Variants of a minibinder against a DUF1579 protein

The target is a DUF1579 domain-containing protein from Chloroflexota.

Target sequence: MNEHATPSPQPASSLAHFEVLLGEWNTVGTHPAFLSPVHGHTSFAWLVDGALLLWRFNWERGGPPNALSVIGHDGSPETCSMLYSDERGVSRIYQMSLEGGVWKMWRDVPGFSQRVTGTVSSDGNTITCHGELSRDGTHWERDLDVTYTRKQAKVLDSRLS

Starting binder sequence: LEEEIREIVEREARGFKELMRKIRKELAEMGLGEESVQVVKRYAKAKMVKSIAYETAELLRRQ

A model of the two together, with the target as the first chain:
């Protein structure tokens, strides 16, 4: 059995730059107000030949709600949107980007804005994220920090892509 | 004009049904159930609505 290369997608935009996220990760969440770190795991997988990215997030007891997020382009070649949905029935729409090893997620909504900046290690096996929130859009305070560690470390040439 | 808008909506609805067929199959292959399908469906439906709005606005601009 042999798989021919699938034709490249026709859209001007692609999610291929998120490929470093694919797979399974252990997570550790910290906040200065926490007595101890919270632990979880997460996974990223392609849907519809890479037209969508599926992000499943599960936390152990004491952590944030379990969530499922879908990422895709939303009608503009420059933007990726993420629909976050959790077990409480809360849903939110974020913007997302990943360029040069810097992973960003943000949501600018009156009364409760959020932003996260993550740095992907050169070997692609660790992502360190720092979160902030704002209730007025101008003063930002610490939110959750999350460190992602790949469950099965990839032996990757850091020069790929 | 009304007929053209109706055609846009019908075409997008057919595309949405086909997309959801693929999504259901792929989620099933991952062992994910109906709750996951509904989350992905919400995203796909929102994307369809945006596409219809864009196409309708472009149509009106040309009229």

All structures here are predictions, and each effect on binding comes from a computed interface score rather than an experiment.

The first variant changes V40->G in the binder's second helix, and it scores below the starting design, which serves as the reference. The valine rests against the target's L47 and V70, while the glycine variant cannot be placed on the target with confidence. Glycine removes a hydrophobic side chain and tends to loosen helices, and either effect could contribute.

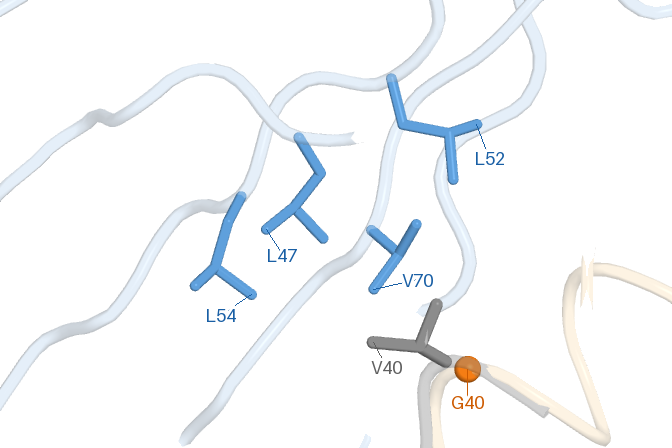
V40->G beside target L47, L52, L54 and V70, with the old side chain in gray, the new residue in orange and the target's residues in blue. These views use one predicted model apiece and draw its polar contacts as dashes; the text goes by what most predictions agree on, which may be fewer bonds.

At the same position, V40->K is expected to reduce affinity. Lysine brings a long, charged side chain to the spot where valine meets target L47 and V70, and no reliable binding arrangement emerges. These nonpolar neighbors probably offer little to compensate for taking a charge out of water.

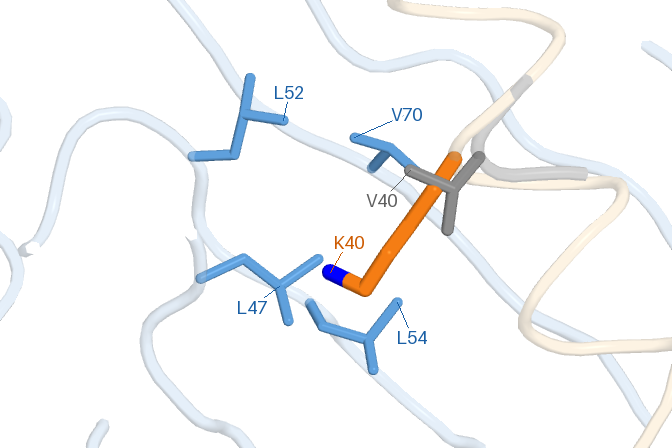
V40->K laid onto the reference's pose, with target L47, L52, L54 and V70.

One helical turn earlier, S36->L is inferior by the score. The serine only grazes target L68. A leucine might seem a natural partner for that residue, but the predicted complex becomes uncertain. There may be too little room for it, though so faint a contact does not settle the cause.

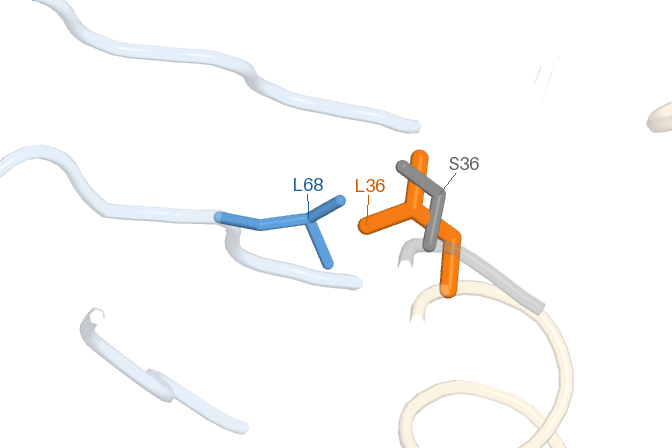
S36->L next to target L68.

The next variant combines I23->L in the first helix with K50->R in the second, and it scores below the reference. Beforehand, I23 lies against target V48 and K50 forms a salt bridge with target D74; afterward, the binder has no dependable placement. Both changes keep the general chemistry while altering shape, and their effects cannot be separated here.

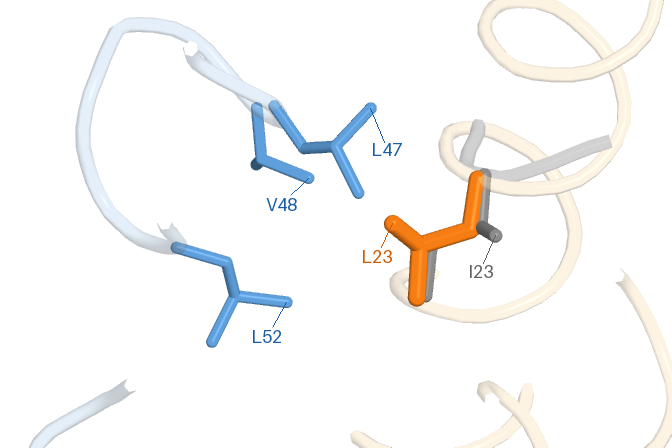
I23->L with target L47, V48 and L52.

Changing Y43->T in the second helix is expected to reduce affinity. The tyrosine spreads across target L52, V70, G72 and L83, with hydrogen bonds to the backbone of G72 and to both the backbone and side chain of S81. With threonine, the binding mode is unresolved. It keeps a hydroxyl group but is probably too short to cover the strand surface that the ring occupies.

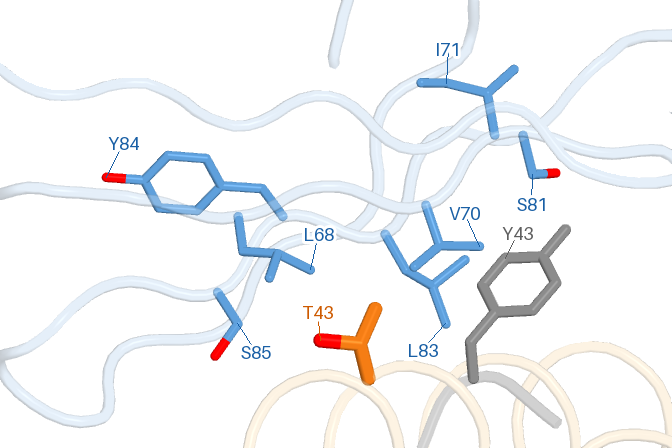
Y43->T with target L68, V70, I71, S81, L83, Y84 and S85.

Together, R42->L and Y43->F score above the reference. Binder position 42 trades hydrogen bonds with target S85 and S91 for a nonpolar contact with L83. Phenylalanine gives up tyrosine's hydrogen bonds but keeps a ring against target L52, V70, G72, S81 and L83. Set beside the threonine result, this suggests that the ring matters more than the hydroxyl, although the gain belongs to the pair. Both changes enter the new reference.

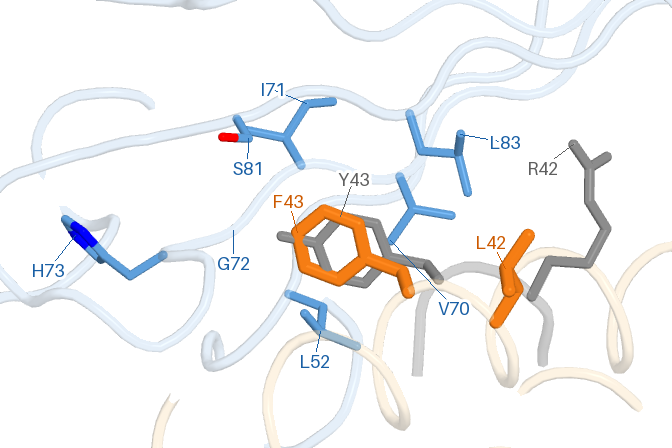
Y43->F and R42->L with target L52, V70, I71, G72, H73, S81 and L83.

In the first helix, E26->F scores far below this reference. The glutamate leans on target L47 and makes a hydrogen bond to the backbone of V48. A phenylalanine side chain cannot make that bond, and the variant yields no trustworthy complex. The likely lesson is that a target's backbone can need a polar partner even where its side chains are hydrophobic.

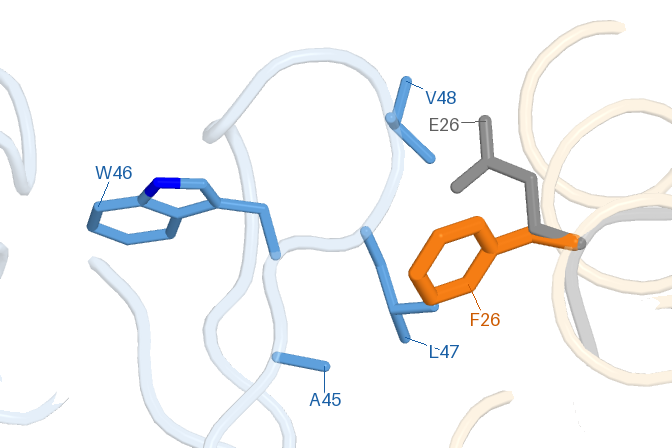
E26->F laid onto the reference's pose, with target A45, W46, L47 and V48.

A large drop in affinity is expected from K47->Y in the binder's second helix. The lysine reaches the backbone of target H73 with a hydrogen bond, whereas the tyrosine variant's position is uncertain. Tyrosine can also donate a hydrogen bond, but its rigid ring may be unable to follow the path of a slender, flexible lysine.

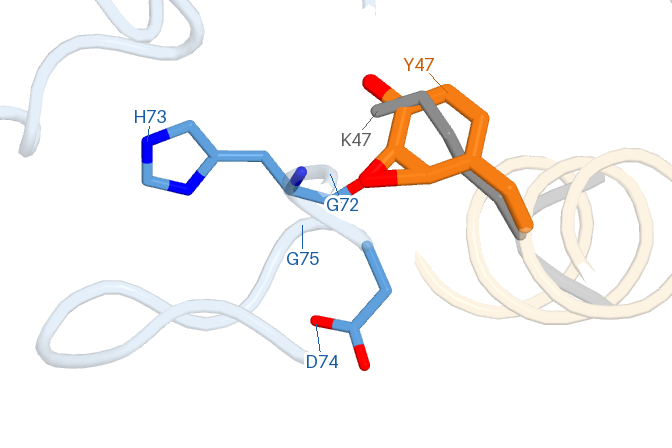
K47->Y near target G72, H73, D74 and G75.

The variant with L19->G is far inferior by the score. This first-helix leucine covers V48 in a target loop, and without it the binder finds no convincing fit. As at position 40, glycine may cost both a hydrophobic contact and some helix stability.

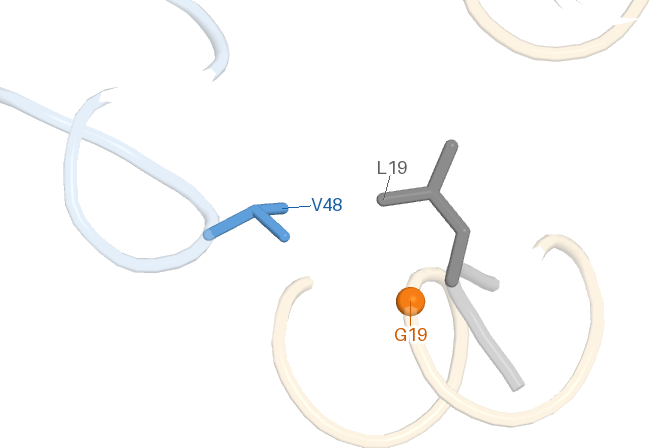
L19->G beside target V48.

Near the end of the first helix, M30->Y lands far below the reference. The methionine is one of several binder residues gathered around target L47, and the tyrosine version gives no clear bound arrangement. Methionine can bend to fit among its neighbors, which a broad ring with a polar tip may not manage.

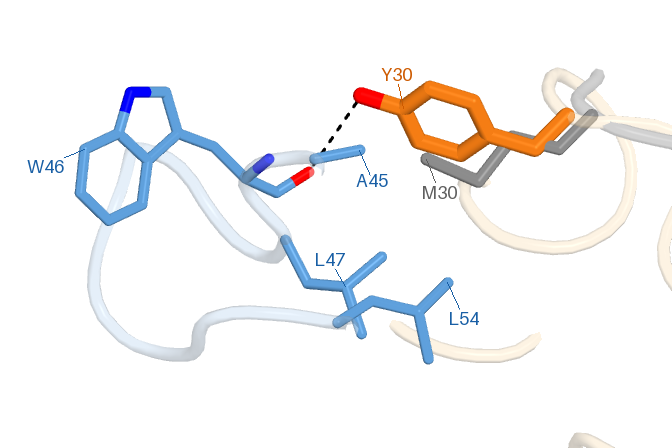
M30->Y with target A45, W46, L47 and L54.

Back in the second helix, V40->W is expected to reduce affinity sharply. Valine's contacts with target L47 and V70 give way to a complex too uncertain to interpret. Tryptophan is hydrophobic but much larger, so along with glycine and lysine it points to a preference for a compact nonpolar side chain.

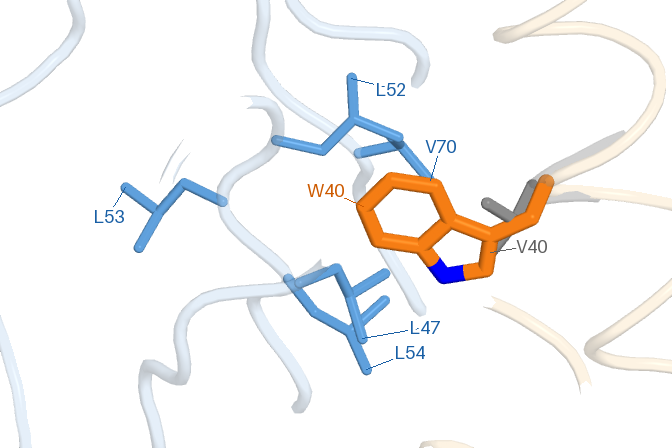
V40->W laid onto the reference's pose, with target L47, L52, L53, L54 and V70.

Further along that helix, A46->M is superior by the score and joins the reference. Alanine has no consistent contact with the target, while the longer methionine brushes target D74, S81 and I93. Other contacts shift too: binder I23 now meets target L52, binder Y54 meets target P77, and binder V40 parts from target L47. Because the methionine's own contacts are so light, the benefit may come partly from an adjustment in how the binder sits.

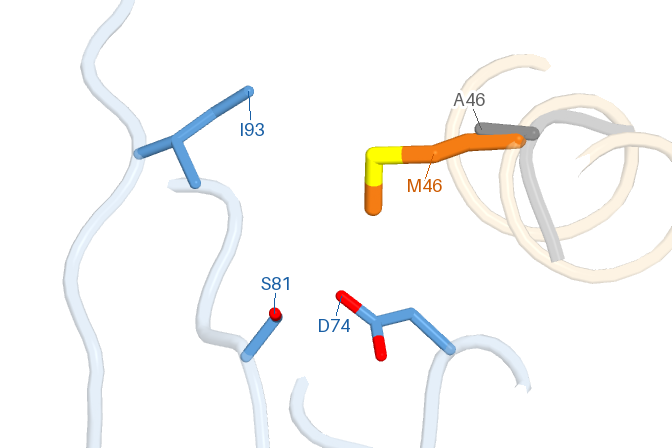
A46->M with target D74, S81 and I93.

Changing L42->R restores the starting residue and scores above the reference, so it is carried forward. Arginine keeps the contact with target L83 and adds a hydrogen bond to S91, while binder V40 regains target L47. Its hydrocarbon stem and polar tip appear to suit this mixed surface. The result also hints that Y43->F drove the earlier paired gain, though M46 was absent then.

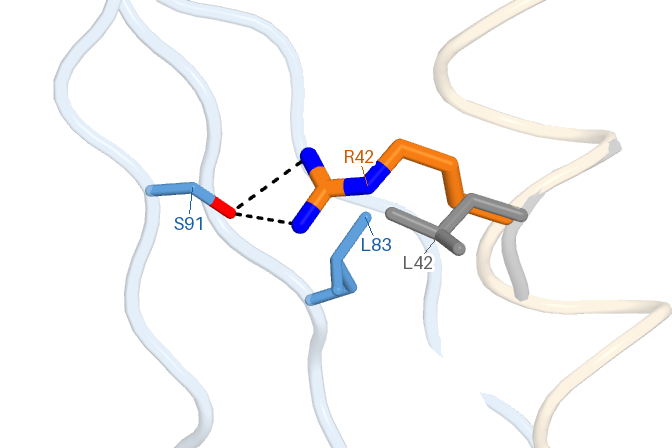
L42->R with target L83 and S91.

With K50->H, the design scores below the reference. The lysine lies along target D74 and forms a salt bridge with it. Histidine still touches D74 and makes hydrogen bonds to its side chain and backbone, but the salt bridge is gone. Histidine is mostly uncharged at neutral pH, so these bonds may not make up for the lost attraction between charges.

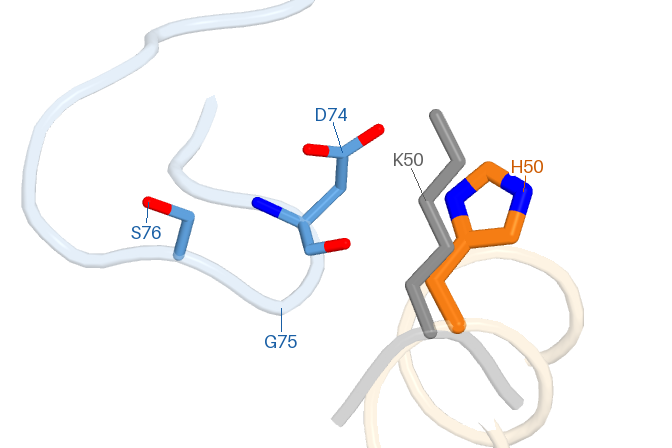
K50->H near target D74, G75 and S76.

The change V40->W comes up again, now in a binder carrying M46 and R42, and it is far inferior by the score. The valine contacts target L47 and V70, and replacing it once more leaves the binding geometry in doubt. The intervening changes have apparently made no room for so large a ring.

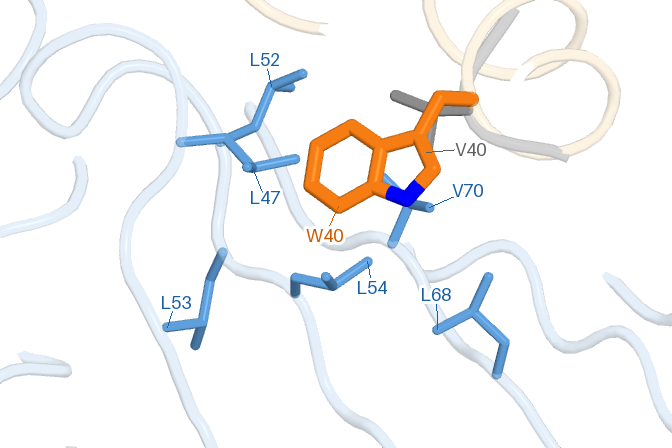
V40->W laid onto the reference's pose, with target L47, L52, L53, L54, L68 and V70.

In the first helix, I23->A is expected to enhance affinity and becomes part of the reference. Isoleucine sits against target L52, whereas alanine only skims V48. Binder K22 gains a salt bridge to target D49, and binder V40 loses its contacts with target L47 and V70. The smaller side chain may let the helix settle where the new charge pair can form, but the contacts do not fully explain why the trade is favorable.

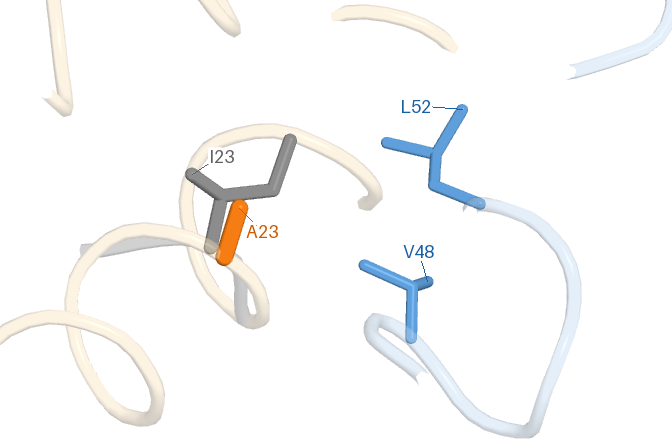
I23->A with target V48 and L52.

Near the start of the second helix, E35->H scores about level with the reference and is not kept. Glutamate has no lasting contact, and histidine makes only a glancing one with target L68 and S85. This position seems too peripheral for the swap to matter.

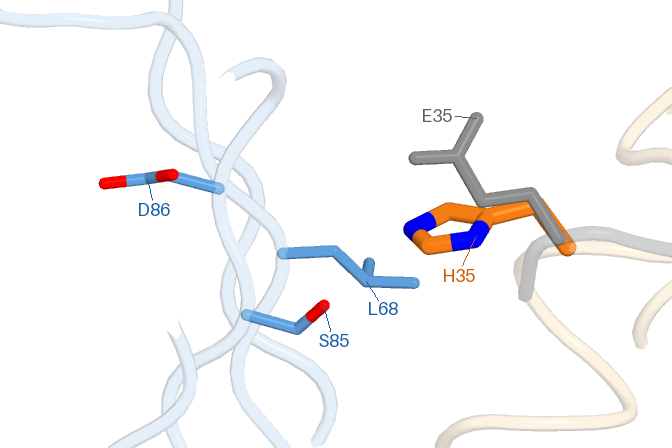
E35->H near target L68, S85 and D86.

The best design overall carries I23->A, Y43->F and A46->M. It scores far above the start, and its interface is predicted with confidence.

Final binder sequence: LEEEIREIVEREARGFKELMRKARKELAEMGLGEESVQVVKRFAKMKMVKSIAYETAELLRRQ

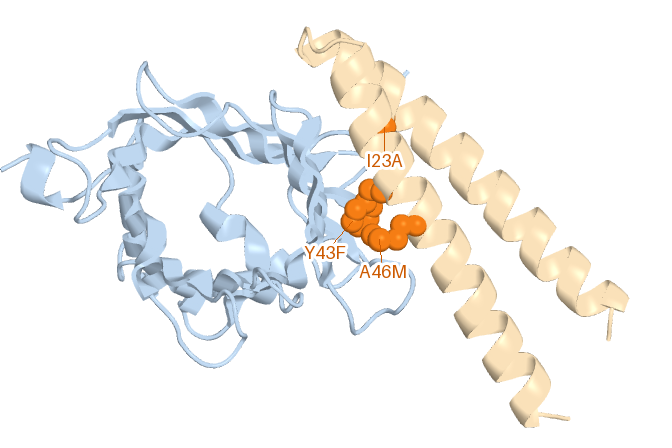
The whole final complex, with the target in pale blue, the binder in pale orange and the side chains that differ from the start as orange spheres.

The predictions favor a binder that covers the hydrophobic face of the target's strands and the neighboring V48 loop. On the second helix, an aromatic ring at position 43 carries the broadest contact, with phenylalanine lying across a patch that includes target L52, V70, G72 and L83, while binder V39 meets target L68 and S85. From the first helix, L19 and K22 cover target V48, and E26, L27 and M30 surround target L47. L32, in the binder's connecting loop, rests on target R56.

Around that core, the predictions favor flexible, charged side chains with specific partners. Binder E26 and K47 bond to the target backbone at V48 and H73, binder R42 bonds to target S91, and binder K22 and K50 pair with target D49 and D74. Size preferences are local: alanine is preferred to isoleucine at binder position 23, methionine to alanine at 46, and valine to every alternative tried at 40, even though its contacts lapse in the final model.

By the score, the changes to avoid in the binder are glycine at 19 or 40, lysine at 40, leucine at 36, threonine at 43, histidine at 50, and leucine at 23 combined with arginine at 50. Aromatic bulk calls for particular care: a ring suits position 43, but those tried at 26, 30, 40 and 47 are all expected to reduce affinity greatly.